# Fitting a minibinder to an HK97 gp10 family phage protein

A single tryptophan stands out in the binding site of this target, an HK97 gp10 family phage protein from Sphingobium. It lies beside an exposed β-strand edge, with largely hydrophobic helical surfaces nearby. The starting minibinder, 79 residues long, laid one strand along that edge and two helices against those surfaces.

Target: MANMWSLDIDMRQFADDLRRLPAQMHDAAASVNKKSADEFERTVRRNMPRSDEGPHIADTIGHTLGDAKYAEHIVAIGNDQLPYSAALEFGHTLNGQWIEGAHVWQPSKKLVVRKHRKALVRALRKLIRNAVGM

Starting binder: EEEDDDDDDDDPGVFYFRFETSQKAIRALIAAIEALASDVGDVEPKGPKNEVQQAVAERIIKLLDRVFDDDDDDDDDDE

Backbone model:
């Protein structure tokens, strides 16, 4: 049994549907990138060490937009006032005594990047199947 | 060196990370889809629509899976 021919009109409509797919994929990627950046920011902010007083490096974490052409989302921590991200992450020596690193940024990044890749593939698969009527 | 994107930014004061690494792969997939759409649009419209749609869908999904070729953790650089 075949589709009714009135529903199966021409391949130009299908080609137009395929031409819309890139914009939909860009929007889906932007949404996933934003969600992953928000999760990364939240995870680092929650787990970064805090002192009893003063400004905390965890409060400098931010999420900004990068190049819109690539749906870029950028997460950063540290600034000119709190310029010690590497010393905090990897450790440093203070008064001849080694202080072990917090090890928050890199493990959080690895976890979120793996989740991000899976979420992106799932979103794109769903879009492609929907666009081609599967 | 792509297994670790934060080592090429060795500023001790600021760390940052850009979620766009998979965008290069997405751009390649988008270019392939645009080429397929052009080829499909040039074909005379006739024949079994569902078979052509399935073949195109399978090719796009195969490209997606090949572009995102890693669904395991074989790139372990935690040391």
């Amino acid at each position: 049994m075949a589709n009714m021919w009135s529903l199966d009109i021409d391949m130009r409509q299908f080609a137009d549907d395929l031409r819309r797919l890139p914009a939909q994929m860009h929007d889906a990627a932007a949404s996933v990138n934003k969600k992953s950046a928000d999760e990364f920011e939240r995870t680092v902010r929650r787990n970064m060490p805090r002192s009893d007083e003063g400004p905390h490096i965890a409060d400098t974490i931010g999420h900004t937009l990068g190049d819109a052409k690539y749906a870029e989302h950028i997460v950063a921590i540290g600034n000119d006032q709190l310029p010690y991200s590497a010393a905090l992450e990897f450790g440093h020596t203070l008064n001849g005594q080694w202080i072990e690193g917090a090890h928050v940024w890199q493990p959080s990044k690895k976890l979120v990047v793996r989740k991000h890749r899976k979420a992106l593939v799932r979103a794109l698969r769903k879009l492609i199947r929907n666009a081609v009527g599967m | 060196e792509e297994e670790d994107d934060d080592d090429d930014d060795d500023d001790p004061g600021v760390f940052y990370f850009r979620f766009e690494t998979s965008q290069k792969a997405i751009r390649a997939l988008i270019a392939a889809i645009e080429a397929l759409a052009s080829d499909v649009g040039d074909v005379e419209p006739k024949g079994p629509k569902n078979e052509v749609q399935q073949a195109v869908a399978e090719r796009i999904i195969k490209l997606l899976d090949r572009v995102f070729d890693d669904d395991d953790d074989d790139d372990d650089d935690d040391e």

All structures and binding outcomes here were computed, not measured. Each round mutated the working design, the best so far, and was compared with it. Mutated residues belong to the binder, and their contact partners to the target.

## Round 1: Phe15→Ile

Phe15, on the binder's strand, lay against target Ile77, Ser85, Ala86, Glu89, Phe90 and Trp105. The isoleucine variant was predicted to keep the same affinity and was not adopted. It lost Glu89 and Phe90 but retained the backbone hydrogen bond to Ile77, suggesting that the ring was dispensable.

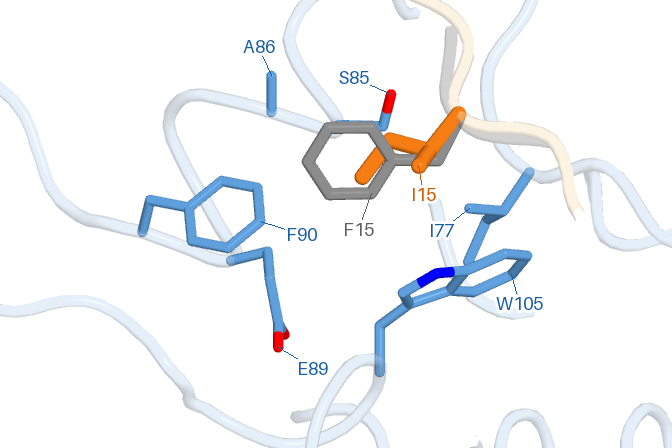
Phe15→Ile near Ile77, Phe90 and Trp105, with the old side chain gray, the new one orange and target residues blue. These views use one predicted model apiece and draw its polar contacts as dashes; the discussion ignores those that don't recur across predictions.

## Round 2: Asp6→Gly

Asp6, in the acidic N-terminal loop, had no lasting target contact. With glycine there, modelled binding was essentially untouched, and aspartate stayed. Glycine found no partner either.

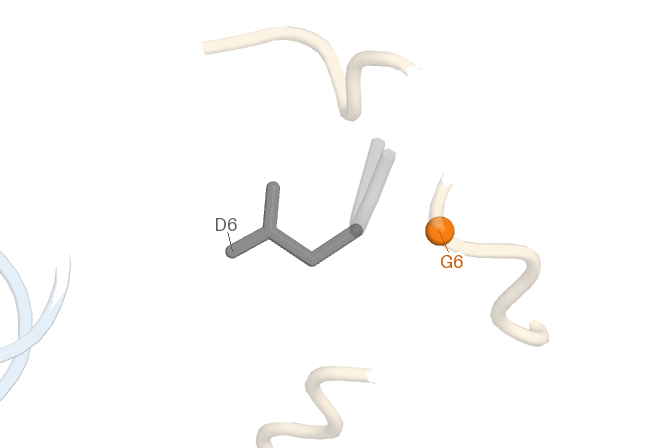
Asp6→Gly, with the old binder overlaid on the new pose and no target residue close enough to draw.

## Round 3: Tyr16→Arg

Tyr16, on the strand, rested on target Ala76. The arginine variant was predicted to be neither stronger nor weaker and was set aside. It also rested on Ala76, its aliphatic stem perhaps standing in for the ring.

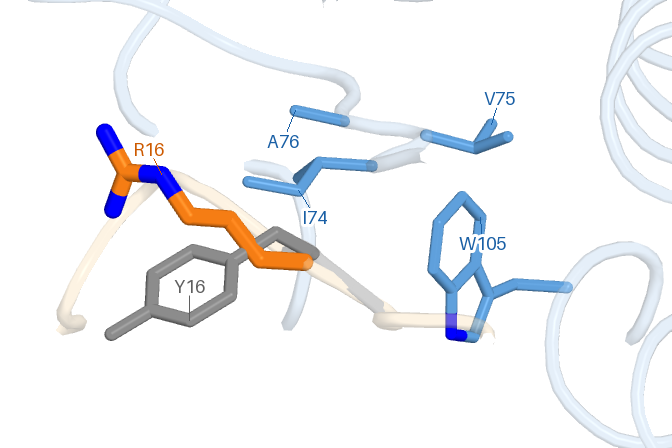
Tyr16→Arg beside target Ile74, Val75, Ala76 and Trp105.

## Round 4: Lys49→Leu

Lys49, in the second helix, only grazed target Leu7 and Asp8. In a word, the prediction for leucine was better, and this became the working design. Leu49 settled against Asp10 and Met11, probably burying nonpolar surface more readily than a flexible, charged lysine.

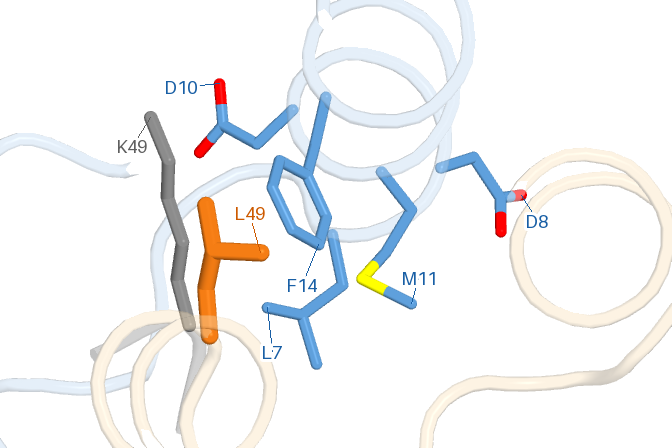
Lys49→Leu among target Leu7, Asp8, Asp10, Met11 and Phe14.

## Round 5: Ala37→Leu

Ala37, in the first helix, touched target Leu18 and Arg19, with a backbone hydrogen bond to the latter. Leucine left the predicted hold looser and was rejected. It met Ala15 and Leu18 but lost Arg19, so its bulk may have pushed the helices apart.

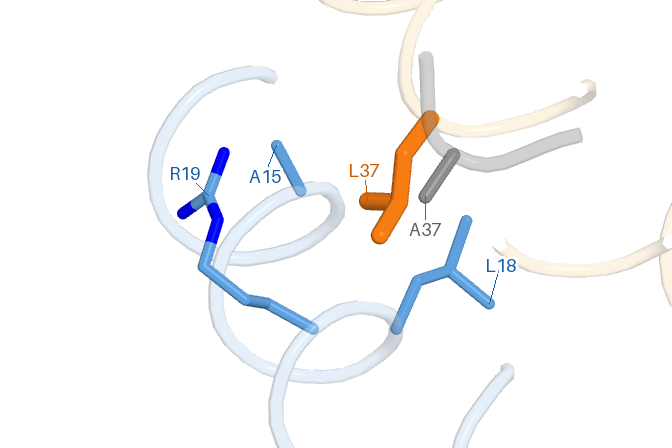
Ala37→Leu facing target Ala15, Leu18 and Arg19.

## Round 6: Phe19→Val and Gln53→Leu

Phe19, on the strand, nestled among target Asn33, Ser36, Ala37, Phe40, Val112 and His116, while Gln53, in the second helix, touched Phe14. The takeaway was that computed binding deteriorated, and both mutations were dropped. Leu53 kept Phe14, but Val19 fell short of Ser36, Phe40 and Val112. An underfilled pocket seemed the likely cause, though neither mutation was tested alone.

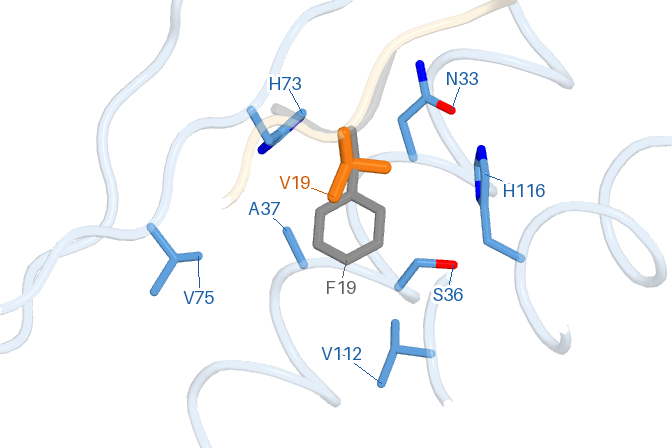
Phe19→Val near target Asn33, Ser36, Ala37, Val112 and His116.

## Round 7: Asp76→Phe

Asp76, in the C-terminal tail, had no consistent partner. The phenylalanine variant was expected to retain the working design's affinity and went no further. Its ring found no stable resting place on the target.

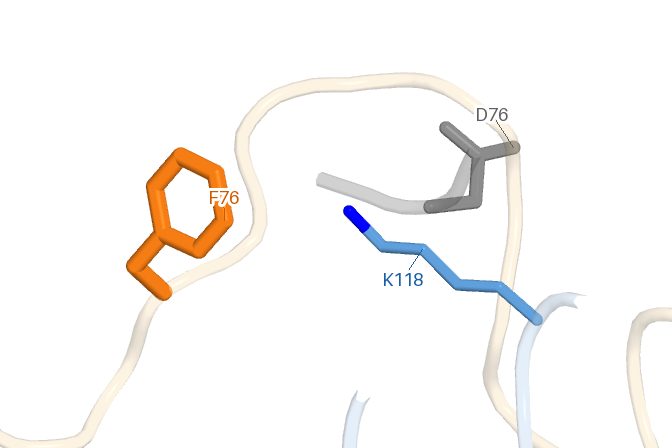
Asp76→Phe near target Lys118, with the old binder overlaid on the new pose.

## Round 8: Val14→Lys

Val14, just before the strand, lay on target Gly78 and Asn79. Lysine left predicted binding unaffected and was not kept. It touched only Gly78, its charge presumably remaining in solvent.

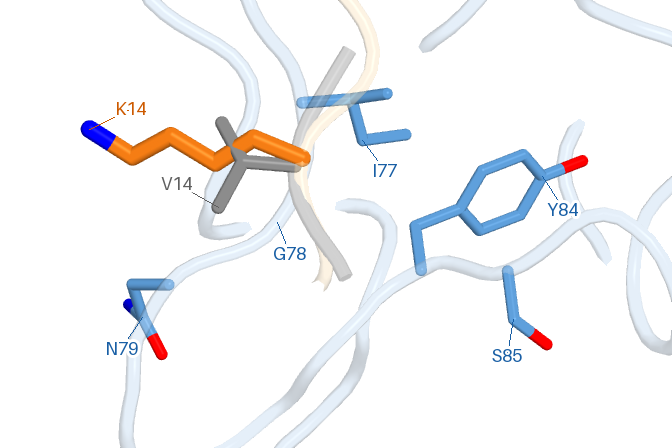
Val14→Lys beside target Gly78, Asn79 and Tyr84.

## Round 9: Phe15→Val and Phe17→Leu

Phe15 covered the patch around target Trp105, and its strand neighbor Phe17 touched Lys109 and Val113. The double variant was modelled as neither a stronger nor a weaker binder and was passed over. Val15 kept side-chain contact with only Ser85 and Trp105, while Leu17 added Phe40 and Trp105. Backbone pairing survived at both positions, and the packing changes may have offset each other.

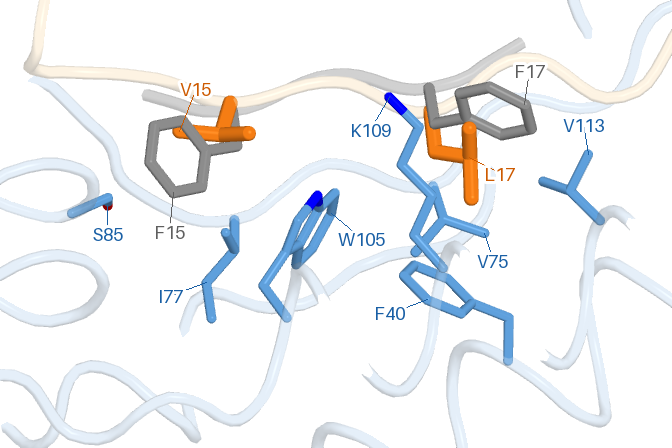
Phe15→Val and Phe17→Leu near target Phe40, Trp105, Lys109 and Val113.

## Round 10: Arg18→Met

Arg18, on the strand, leaned on target Ile74. The computed verdict on methionine was neutral, so arginine remained. Met18 lay against Glu72 and Ile74, suggesting that positive charge was not essential here.

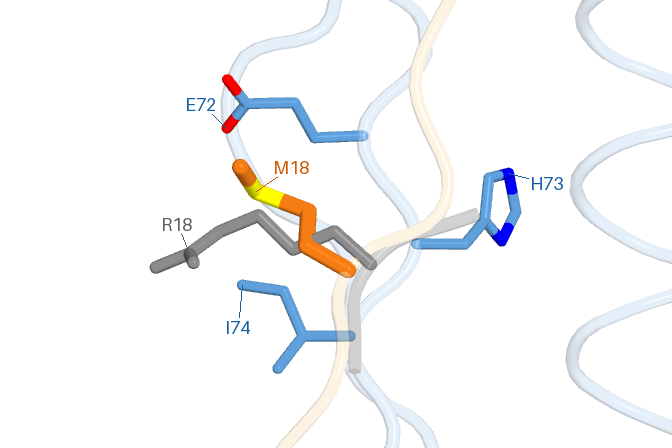
Arg18→Met over target Glu72, His73 and Ile74.

## Round 11: Phe17→Tyr

Phe17 paired with the backbone of target Val75 and touched Lys109 and Val113. Tyrosine left the modelled hold about as it was and was not retained. It made the same contacts, with no evident role for the hydroxyl.

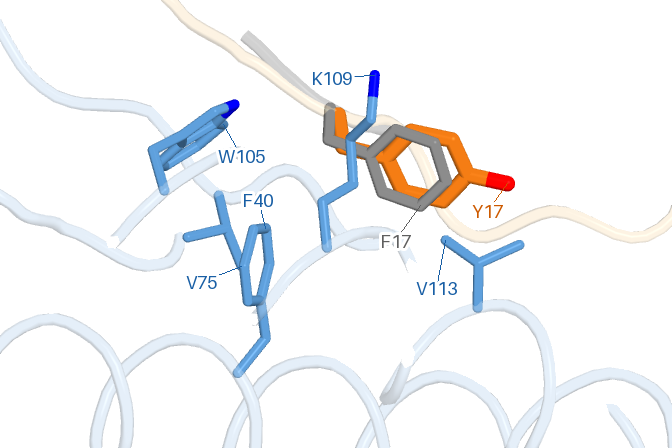
Phe17→Tyr near target Val75, Lys109 and Val113.

## Round 12: Ile61→Leu

Ile61, in the second helix, met target Arg125, Ile128 and Arg129. The upshot was that predicted binding improved, and Leu61 joined the working design. It kept Arg125 and Ile128 but lost Arg129, so the contacts did not explain the gain. Leucine's greater helix propensity may have helped.

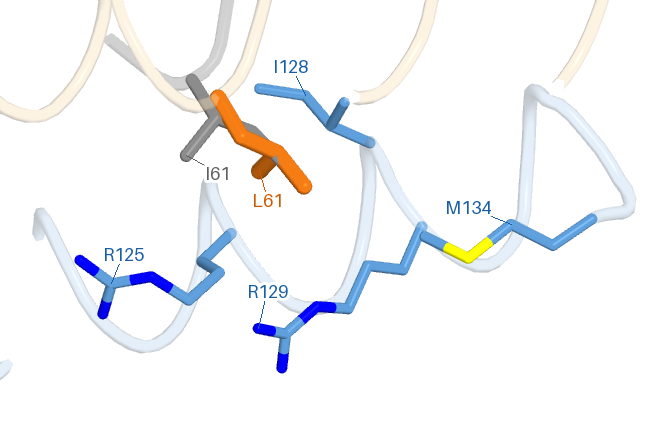
Ile61→Leu beside target Arg125, Ile128 and Arg129.

## Round 13: Ala37→Thr

Ala37 now touched just target Leu18. The threonine variant was predicted to lose a great deal of affinity and was discarded. Thr37 reached Ala15, Leu18 and Arg19, but like leucine it may have crowded a close helix contact. Its polar, β-branched side chain is also less suited to a helix.

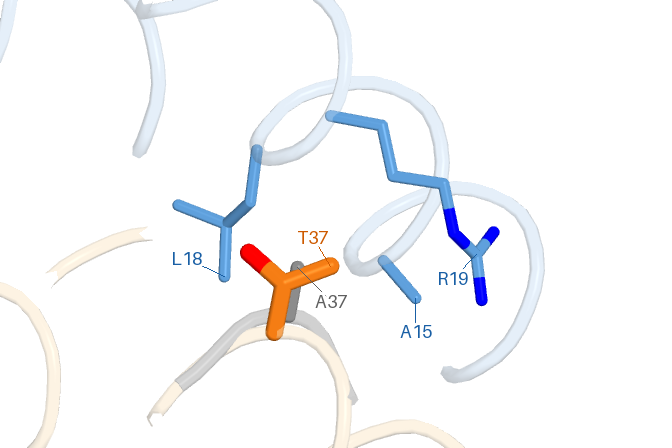
Ala37→Thr facing target Ala15, Leu18 and Arg19.

## Round 14: Leu29→Phe and Ile33→Leu

In the first helix, Leu29 touched target Met25, and Ile33 spanned Leu18, Leu21, Pro22 and Met25. With both mutated, modelled binding was badly compromised, and neither change was kept. Phe29 added Ile128, while Leu33 retained only Leu21. Lost packing at 33 or crowding at 29 could have been responsible.

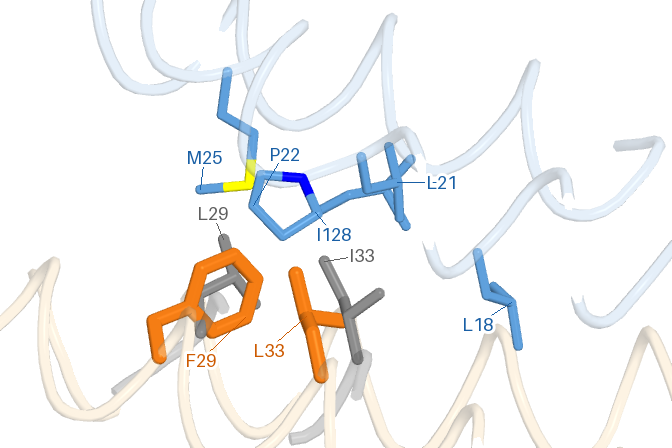
Leu29→Phe and Ile33→Leu among target Leu18, Leu21, Pro22, Met25 and Ile128.

## Round 15: Phe15→Thr and Ile26→Phe

Phe15 still lay on the target's Trp105 patch, while Ile26, in the first helix, just brushed Leu124. The double variant was predicted to be the stronger binder and became the working design. Thr15 kept Trp105 and the Ile77 backbone bond, and Phe26 reached Met25, Ala29 and Leu124. The ring plausibly filled a gap between target helices, but neither mutation was isolated.

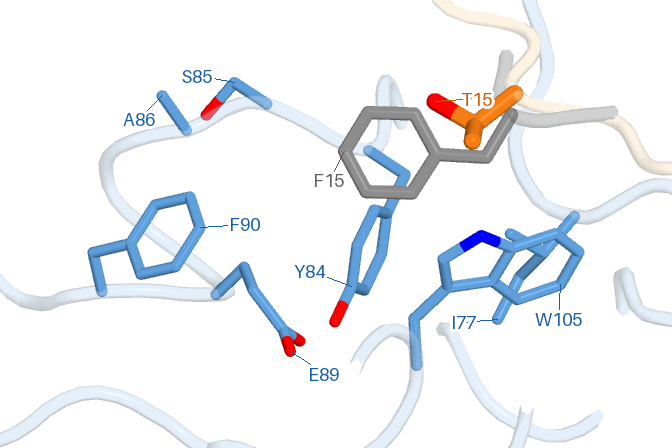
Phe15→Thr near target Ile77, Tyr84, Ser85 and Trp105.

## Round 16: Leu64→Tyr

Leu64, in the second helix, sat against target Val121, Leu124 and Arg125. Tyrosine was, by prediction, far worse, and leucine stayed. Tyr64 added Ile128 and a hydrogen bond to the Val121 backbone, but binder Leu61 lost Arg125 and binder Phe68 lost Leu120. The ring probably disturbed an already snug fit.

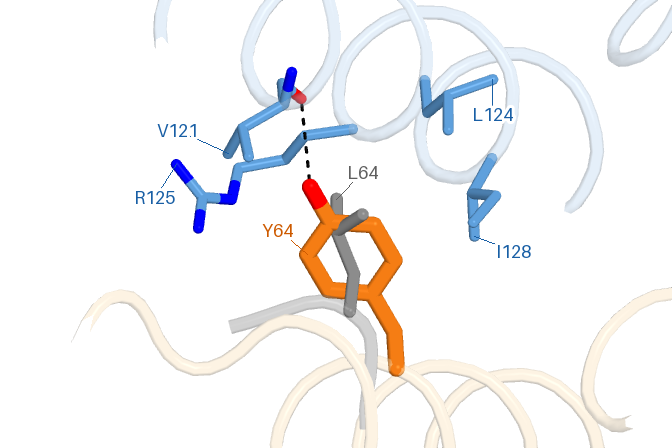
Leu64→Tyr against target Val121, Leu124, Arg125 and Ile128.

## Round 17: Ala37→Thr

In the updated working design, Ala37 touched target Leu18 and Arg19. Threonine again left the predicted hold much looser and was rejected. Its partners were the same as alanine's, so the contacts offered no explanation, though crowding remained plausible.

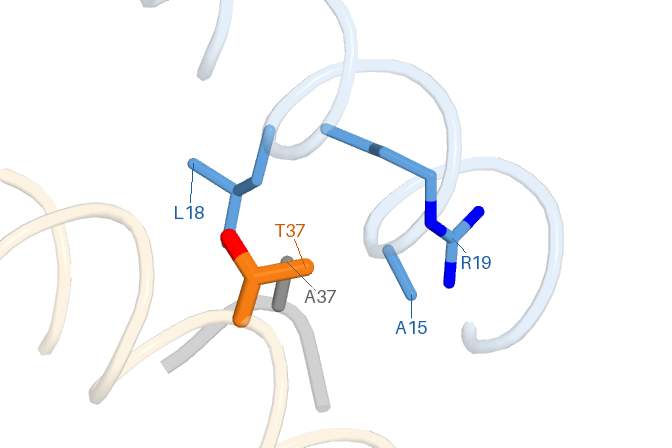
Ala37→Thr beside target Ala15, Leu18 and Arg19.

## Round 18: Asp6→Ser

Asp6 still had no regular partner on the target. With serine, computed binding held steady, and the working design stood. Like glycine, serine stayed clear of the interface.

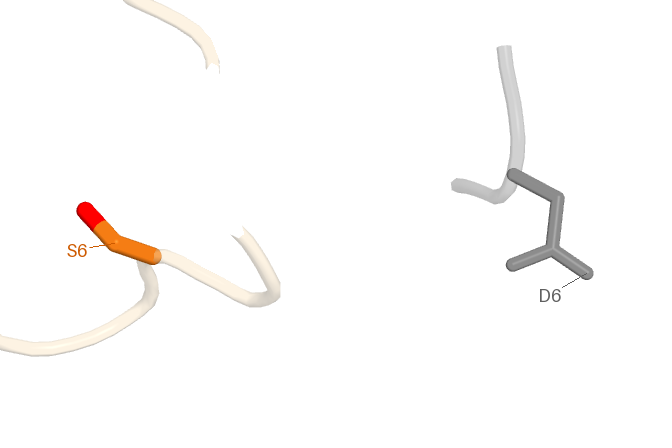
Asp6→Ser, with the old binder overlaid on the new pose and no target residue within drawing range.

## The final design

The best design came from round 15 and carried Phe15→Thr, Ile26→Phe, Lys49→Leu and Ile61→Leu. It was predicted to bind far better than the start, with a confidently modelled interface.

Final binder: EEEDDDDDDDDPGVTYFRFETSQKAFRALIAAIEALASDVGDVEPKGPLNEVQQAVAERILKLLDRVFDDDDDDDDDDE

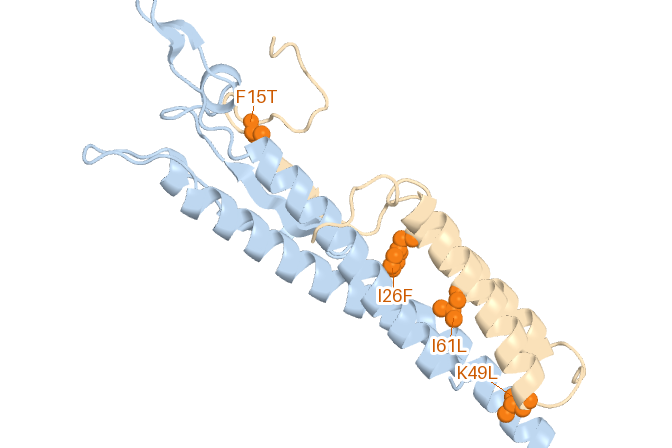
The final complex, with the target pale blue, the binder pale orange and side chains that differ from the start as orange spheres.

## What this target wants

The predictions favor a binder strand pairing through positions 15, 17 and 19 with target Ile77, Val75 and His73. Side chains from 14 to 18 appear forgiving, even beside the target's Trp105, whereas 19 probably needs a large ring for the pocket by Phe40.

On the binder's helices, they favor fitted hydrophobic residues: leucine at 49 against target Met11, leucine at 61 against Ile128, and leucine at 64 against Val121 and Leu124. Phenylalanine at 26, facing Met25 and Leu124, is favored at least alongside threonine at 15. Position 37, opposite target Leu18, does best as alanine.

The predictions argue against enlarging 37, putting tyrosine at 64, or replacing Leu29 and Ile33 together with phenylalanine and leucine. The tail positions tried, 6 and 76, offer no expected gain.